Scientist: How does a small helical binder cover a surface that mixes aromatic rings, charged side chains and exposed loop backbone? That is the problem posed by this site on a DUF5071 domain-containing protein.

The target is: MSQPEWFDWAQSERKVSDYLQEQDPLLFTAICQLLFDCNPMVIPLMTEPQGYAPEVGSILRILPQCQSEDDVREVLHNVFIQWFSAEFAGSPGQYGEAANKLWALWVSQQSE

The starting 64-residue minibinder is: MSKKEIFQKINELGEENIEEFLDFVKDVLKESEDEKFKMAIRKVLGRFLVNIPGISKEHLKEFN

Modelled complex:
């Protein structure tokens, strides 16, 4: 085993995130910005919006399956659990503002 | 050091103090006997390491 299992997932997910960023950089950046502005973990781990690139990639993979703002809240909370663990991610309620903004953005992208 | 205090320390160190962050994580992993908590710490470590190019496989093994 040349690389630890705990890092394998993170590295693989990061590669998917890079691909998704290349496919729609404006949407990707907008989501980075809204996560940075909302600071859903209430912990200043990130110094700039682009720091959320790994999480945005994970979100974008699942976001097309969301049918409501509440679905988005659950996705956001689960993604942050995957990246940071439950101990850091906090409660689902912490993701309400970000879910509201992300759902509005997503709906606007679907309706032309 | 409690789990809460450890998480607060990790948050304070962040990406700006990477060498100090890595040393702190190594100490936490060495002293903790809680495997579920240790895996949570490794996930946080991995989260920050994916943003840093050139991390060697030898460095990663120190945190197993």
């Amino acid at each position: 085993m040349s690389q630890p299992e705990w890092f394998d997932w993170a590295q693989s997910e990061r590669k998917v995130s890079d691909y998704l960023q290349e496919q729609d950089p404006l949407l990707f950046t907008a989501i980075c910005q809204l996560l940075f502005d909302c600071n859903p973990m209430v912990i200043p781990l990130m110094t700039e919006p682009q720091g959320y690139a790994p999480e945005v990639g994970s979100i974008l993979r699942i976001l097309p399956q969301c049918q409501s703002e509440d679905d988005v809240r659950e996705v956001l909370h689960n993604v942050f659990i995957q990246w940071f663990s439950a101990e850091f991610a906090g409660s689902p309620g912490q993701y309400g503002e970000a879910a509201n903004k992300l759902w509005a953005l997503w709906v606007s992208q679907q309706s032309e | 050091m409690s789990k809460k205090e450890i998480f607060q320390k990790i948050n304070e160190l962040g990406e700006e103090n990477i060498e100090e962050f890595l040393d702190f994580v190594k100490d936490v992993l060495k002293e903790s006997e809680d495997e579920k908590f240790k895996m949570a710490i490794r996930k946080v470590l991995g989260r920050f390491l994916v943003n840093i190019p050139g991390i060697s496989k030898e460095h990663l093994k120190e945190f197993n």

Colleague: The structures and binding effects here are all model predictions, so experiments might show something different. Each mutant is compared with the parent, meaning the best design so far.

Scientist: Take Arg42Phe+Arg47Asn+Val50Ile+Leu60Tyr. The binder's Arg47 forms a salt bridge with target Glu55 and a hydrogen bond to the Gly51 backbone. The other three lie along the target's N-terminal stretch, from Pro4 to Arg14.

Colleague: It ranks lower. No reliable pose emerges, so the cause is uncertain, though asparagine has neither the charge nor the reach of arginine.

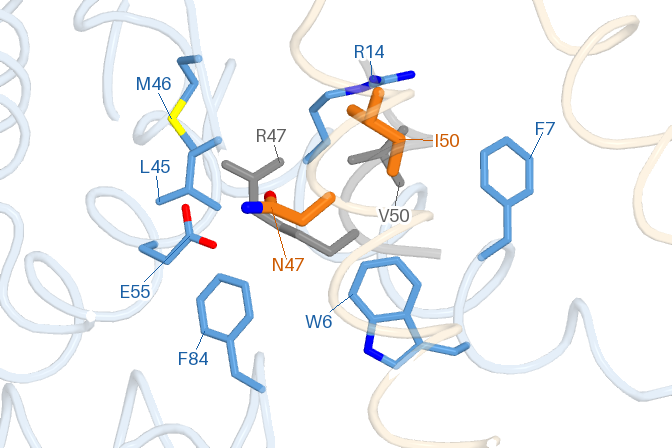
Arg47Asn and Val50Ile near target Phe7, Arg14 and Glu55, with old side chains gray, new ones orange and target residues blue. The close-ups each come from a single predicted structure, whose polar contacts are dashed; the text goes by what most predictions agree on, which may be fewer bonds.

Scientist: What about Asn11Met+Asn51Asp? Asn11 rests against target Ile43 and Leu45, while Asn51 only grazes target Arg14, Gly51 and Pro54.

Colleague: Predicted binding is stronger, and this becomes the parent. Met11 lies against target Met46, and Asp51 forms a salt bridge with target Arg14. Nonpolar packing, charge pairing or both could be responsible.

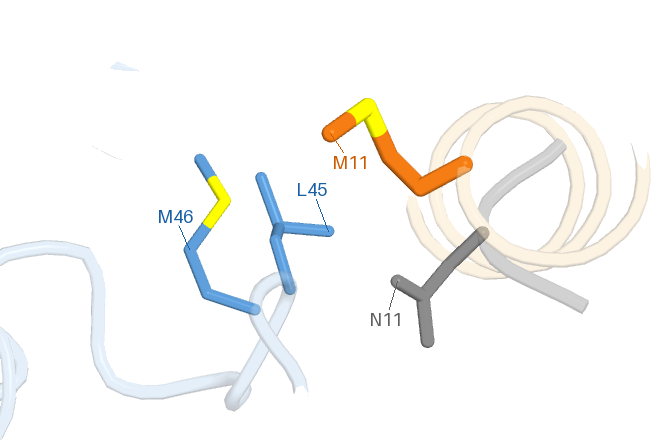
Asn11Met beside target Leu45 and Met46, with the old binder laid onto the new pose.

Scientist: And Met11Val+Arg47Trp+Ile55Leu+Lys61Ile? Met11 and Arg47 meet target Met46 and Glu55, respectively. Ile55, in a loop, brushes target Phe7, and Lys61 touches target Met1.

Colleague: Predicted affinity is lower. Trp47 spreads over target Pro54, Trp83 and nearby residues but gives up the salt bridge. Val11 hardly reaches the target, Leu55 has no lasting contact, and Ile61 stays on Met1. The ring's packing may not repay the lost polar bonds.

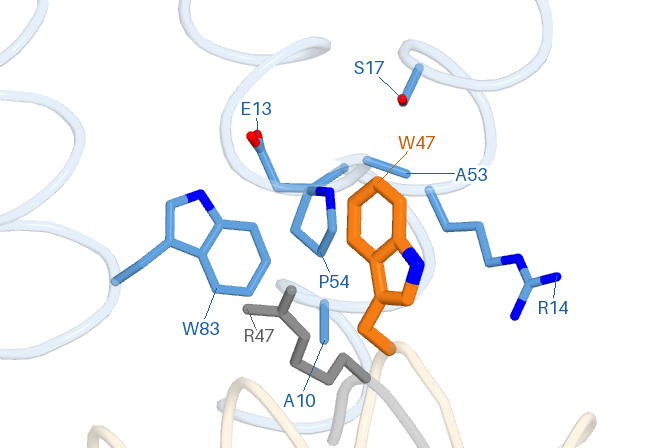
Arg47Trp among target Glu13, Arg14, Pro54 and Trp83.

Scientist: How does Glu15Gln+Glu33Ser+Arg47His fare? Besides replacing that arginine, it changes Glu15, which skims target Thr47, and Glu33, a loop residue with no steady contact.

Colleague: It is computed to be unfavorable. Gln15 gains hydrogen bonds to target Leu45 and Thr47, while Ser33 stays uninvolved. His47 hydrogen-bonds to target Glu55, but the salt bridge and the Gly51 bond disappear, as does a salt bridge from binder Lys3 to target Glu87. Those losses plausibly outweigh the gains.

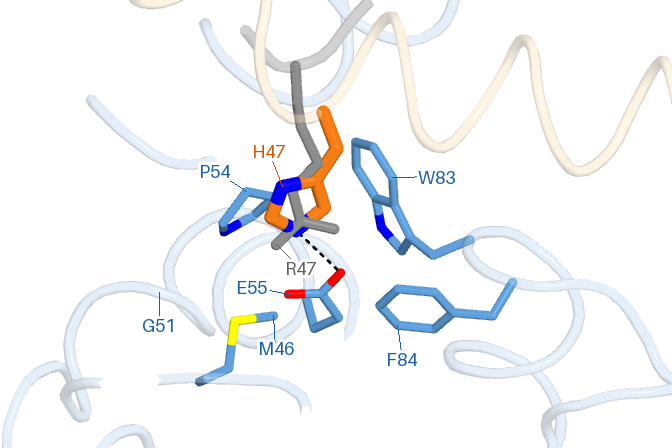
Arg47His near target Gly51, Pro54, Glu55 and Trp83.

Scientist: Consider Phe7Leu+Lys43Ile+Leu60Val. The binder's Phe7 sits on target Phe88. Lys43 touches target Trp9 and bonds to the Gln82 backbone, and Leu60 covers target Gln3, Pro4 and Phe7.

Colleague: This one ranks higher, so all three carry forward. Leu7 contacts target Leu45, Phe84 and Phe88. The new Ile43 meets target Trp9 and Trp83, and Val60 meets target Pro4, Trp6 and Phe7. Broader contact with the aromatic rings probably helps, though no single mutation can take the credit.

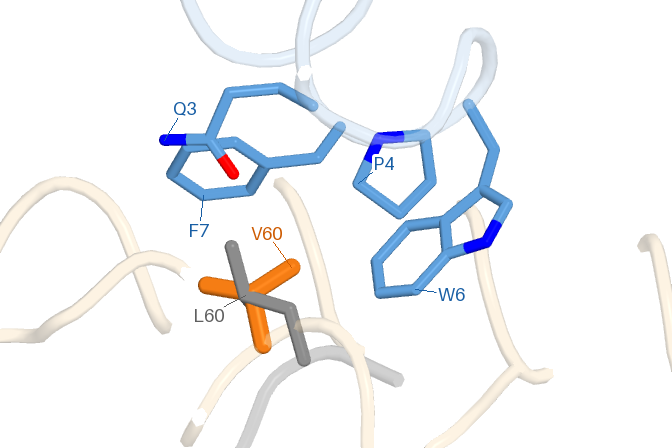
Leu60Val against target Gln3, Pro4, Trp6 and Phe7.

Scientist: What of Lys4Glu+Leu7Phe+Ile43Lys? Lys4, in helix 1, leans on target Ile43 and Phe88, and the other two have the contacts you just described.

Colleague: Predicted binding is far weaker. Glu4 barely reaches target Ile43. Lys43 bonds to the backbone of target Ile81 and Gln82 but leaves Trp9 and Trp83. The new Phe7 still packs extensively, so positions 4 and 43 seem the likelier causes.

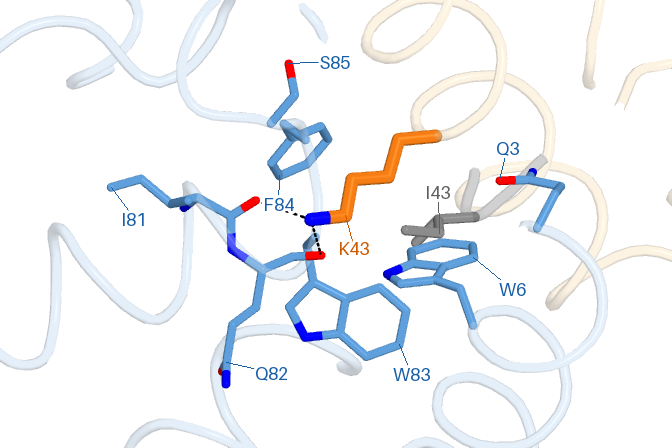
Ile43Lys near target Trp6, Ile81, Gln82 and Trp83.

Scientist: In helix 4, what does Lys57Asp+Val60Leu+Phe63Leu do? Lys57 touches target Gln3, Val60 sits by target Pro4, Trp6 and Phe7, and Phe63 also meets Trp6.

Colleague: The mutant ranks lower. Asp57 nearly loses Gln3, while Leu60 adds it and Leu63 keeps Trp6. Helix 1 also sheds some packing, but these contacts offer no clear explanation.

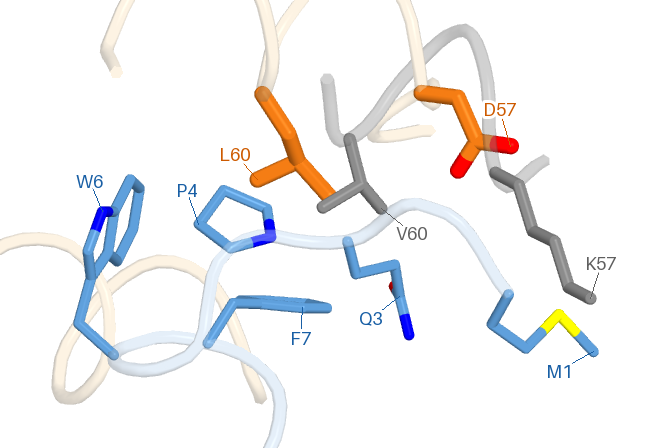
Val60Leu and Lys57Asp beside target Gln3, Pro4, Trp6 and Phe7.

Scientist: And Glu15His+Arg42Val+Ile43Tyr+Leu45Arg? Glu15 sits near the like charge of target Glu48. In the binder's helix 3, Arg42 and Leu45 touch target Trp6, and Ile43 touches target Trp9 and Trp83.

Colleague: Predicted affinity is much lower, and the binder shifts. His15 bonds to the backbone of target Leu45, Val42 moves to target Gln3, and Tyr43 meets target Trp6, Phe84 and Ser85. Arg45 has no stable partner. Disturbed packing around the tryptophans is a likely cause.

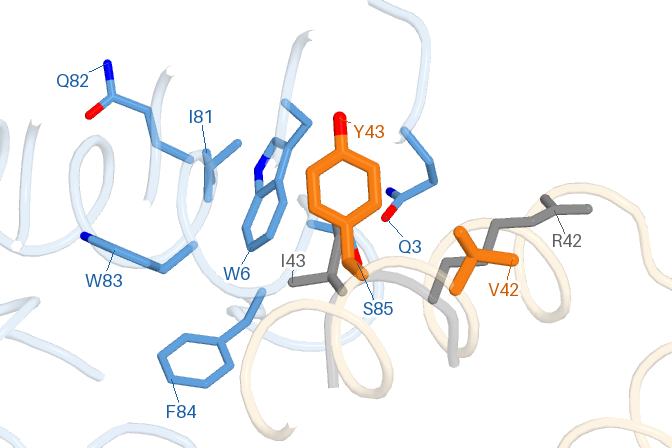
Ile43Tyr and Arg42Val near target Gln3, Trp6 and Phe84, with the old binder laid onto the new pose.

Scientist: Leu45Phe+Phe63Thr changes two residues that both contact target Trp6. What happens?

Colleague: It ranks far lower, with no dependable pose to inspect. Perhaps the ring at 45 crowds Trp6 while the small threonine at 63 leaves it less covered.

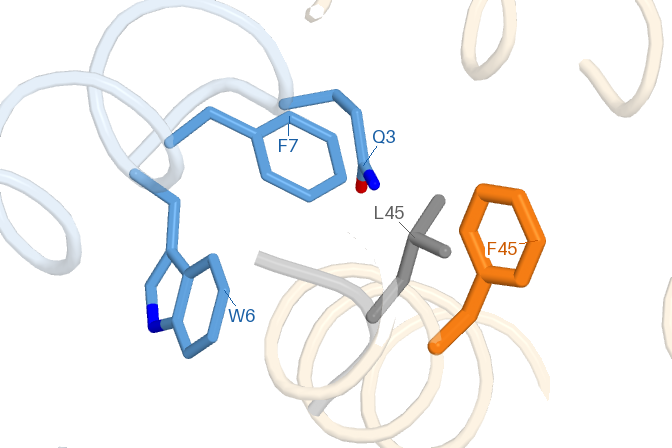
Leu45Phe near target Gln3, Trp6 and Phe7.

Scientist: How about Val44Met+Asn64His? Val44 rests on target Phe84, and the terminal Asn64 touches target Pro4 and hydrogen-bonds to Trp6.

Colleague: The pair is computed to be strongly unfavorable. Met44 reaches target Phe84 and Phe88, and His64 lies on target Ser2 and Pro4 without the Trp6 bond. The pose moves and helix 1 loses contacts with both phenylalanines, possibly because the longer methionine competes for them.

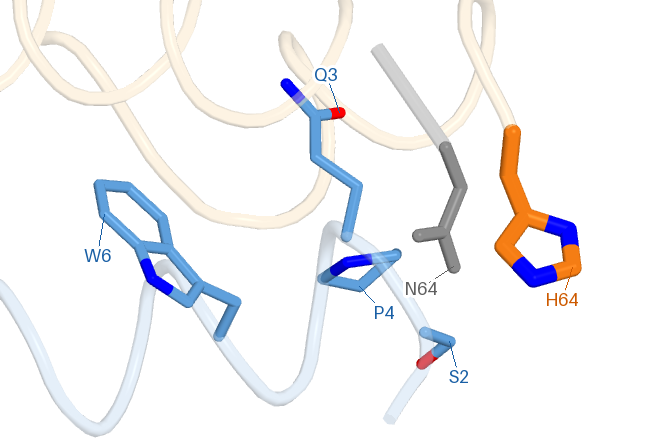
Asn64His beside target Ser2, Pro4 and Trp6.

Scientist: Then Leu7Val+Gln8Leu? Leu7 spans target Leu45, Phe84 and Phe88, and Gln8 touches that same leucine.

Colleague: Predicted binding is much weaker. In a shifted pose, Val7 retains only Phe88, Leu8 meets target Ile43, and binder Met11 leaves target Met46. Valine may be too short to span this hydrophobic patch.

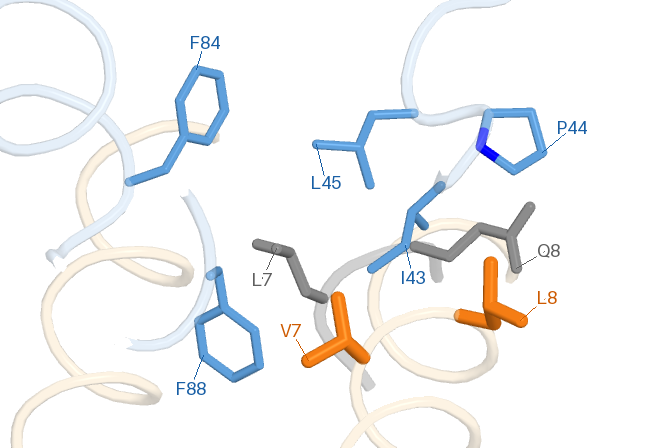
Leu7Val and Gln8Leu near target Ile43, Leu45, Phe84 and Phe88.

Scientist: What does Arg42Tyr+Leu45Phe give? Both original side chains lie against target Trp6.

Colleague: Far lower predicted affinity, and no trustworthy pose. Both mutants containing Leu45Phe fare badly, which suggests limited room there, although neither isolates it.

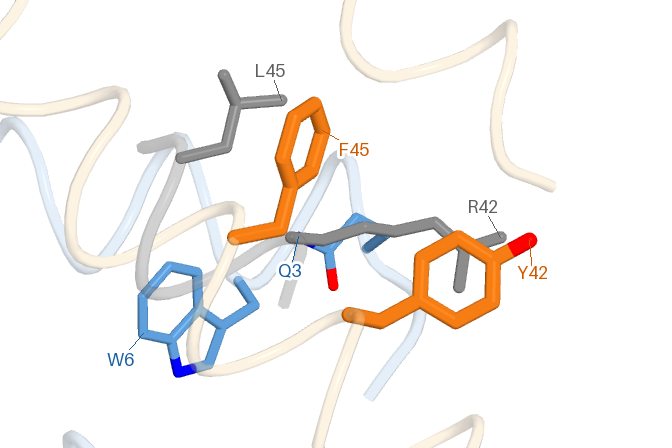
Arg42Tyr and Leu45Phe beside target Gln3 and Trp6.

Scientist: And Glu15Gln+His59Thr? Glu15 is still near target Glu48, and His59 has no steady target contact.

Colleague: It ranks higher and becomes the parent. Gln15 hydrogen-bonds to the backbone of target Leu45 and Thr47 and to the Thr47 side chain, and it touches Met46. Thr59 stays off the interface, so the likely benefit is trading charge repulsion for hydrogen bonds. In the earlier mutant with Glu15Gln, Arg47His may have masked that benefit.

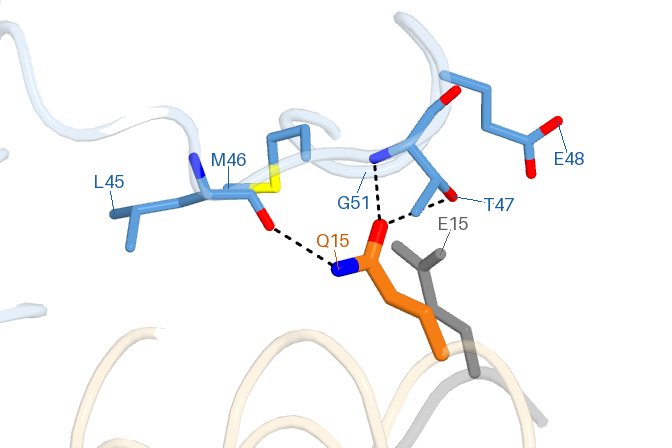
Glu15Gln beside target Leu45, Met46, Thr47 and Glu48.

Scientist: Consider Gln8Val+Gln15Leu+Arg47Val+Lys61Gln. Gln8 touches target Ile43, Gln15 makes those loop bonds, Arg47 holds target Gly51 and Glu55, and Lys61 touches target Pro4.

Colleague: The combination is computed to be very unfavorable, and its placement is uncertain. Leucine and valine side chains cannot make the polar bonds at 15 and 47, which may explain the drop.

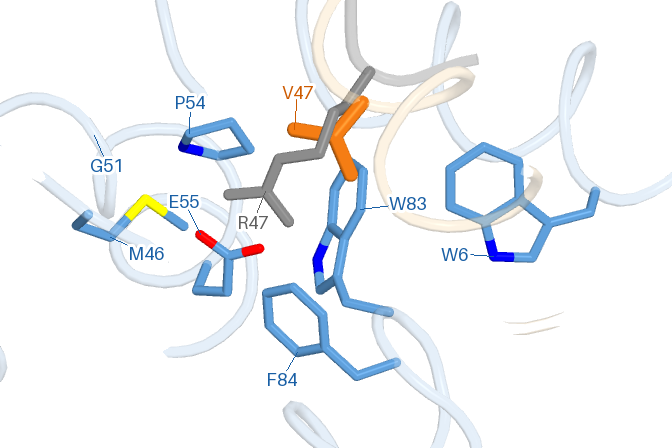
Arg47Val near target Gly51, Pro54, Glu55 and Trp83.

Scientist: What about Arg47Leu+Val60Phe? Arg47 also lies along target Pro54 and Trp83, and Val60 nestles against target Pro4, Trp6 and Phe7.

Colleague: It ranks much lower, again without a convincing pose. Leucine could offer packing but no salt bridge, and phenylalanine may be too bulky at 60.

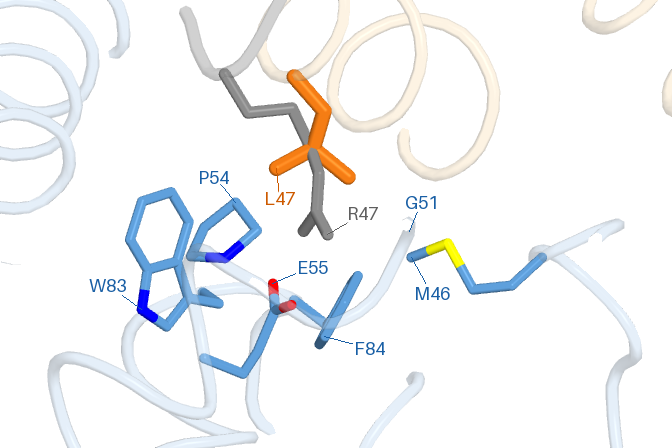
Arg47Leu near target Pro54, Glu55, Trp83 and Phe84.

Scientist: How does Leu7Phe+Val50Ala+Ile52Val+Asn64Gln fare? Leu7 contacts target Leu45, Phe84 and Phe88, and Val50 contacts target Phe7, Ala10, Gln11 and Arg14. Ile52 has no steady partner, and Asn64 meets target Pro4 and Trp6.

Colleague: Predicted binding is stronger, and all four are kept. The binder's Phe7 retains leucine's partners, Ala50 keeps only Arg14, Val52 remains uninvolved, and Gln64 keeps Pro4 but loses the Trp6 bond. New hydrogen bonds link binder Gln8 to the backbone of target Pro44, and the binder's Gly46 backbone to target Gln11. The smaller alanine might let helix 3 settle closer, but the individual effects cannot be separated.

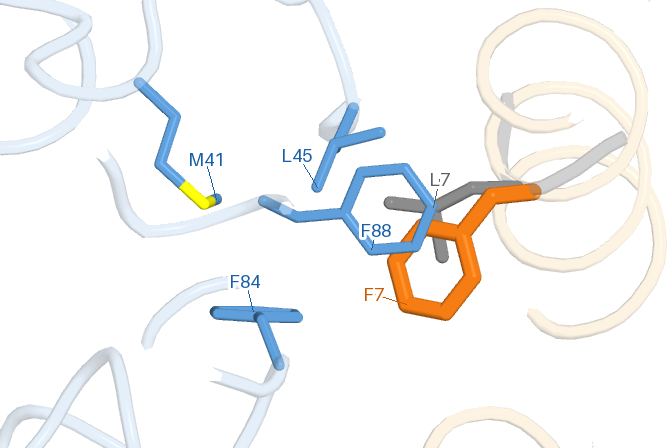
Leu7Phe among target Met41, Leu45, Phe84 and Phe88.

Scientist: Which design is best overall?

Colleague: That one, which ranks far higher than the start and has a confidently predicted interface. It carries Asn11Met+Glu15Gln+Lys43Ile+Val50Ala+Asn51Asp+Ile52Val+His59Thr+Leu60Val+Asn64Gln, with position 7 back at phenylalanine.

Its sequence is: MSKKEIFQKIMELGQENIEEFLDFVKDVLKESEDEKFKMAIRIVLGRFLADVPGISKETVKEFQ

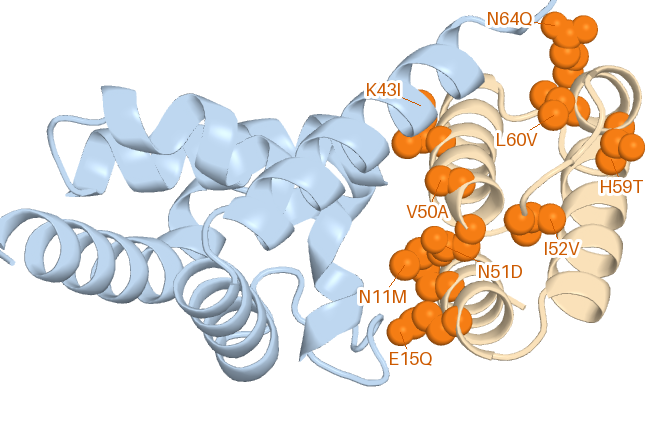
The whole final complex, with the target pale blue, the binder pale orange and side chains that differ from the start as orange spheres.

Scientist: So what does this target want from a binder?

Colleague: The mutations come in groups, so each preference is an inference. On helix 1, the predictions favor phenylalanine or leucine at 7 and methionine at 11, covering target Leu45, Met46, Phe84 and Phe88. At 15 they favor a neutral glutamine that can bond to the target's loop.

On helix 3, they favor isoleucine at 43 and leucine at 45 against the target's tryptophans, with Arg42 kept beside target Trp6. They also favor paired charges: binder Arg47 with target Glu55, and binder Asp51 with target Arg14. Small nonpolar side chains suffice at 50 and 60.

The predictions argue against replacing Arg47, since every mutant that does so ranks lower. They also disfavor designs with a ring or a positive charge at 45, valine at 7, methionine at 44 or a bulky ring at 60.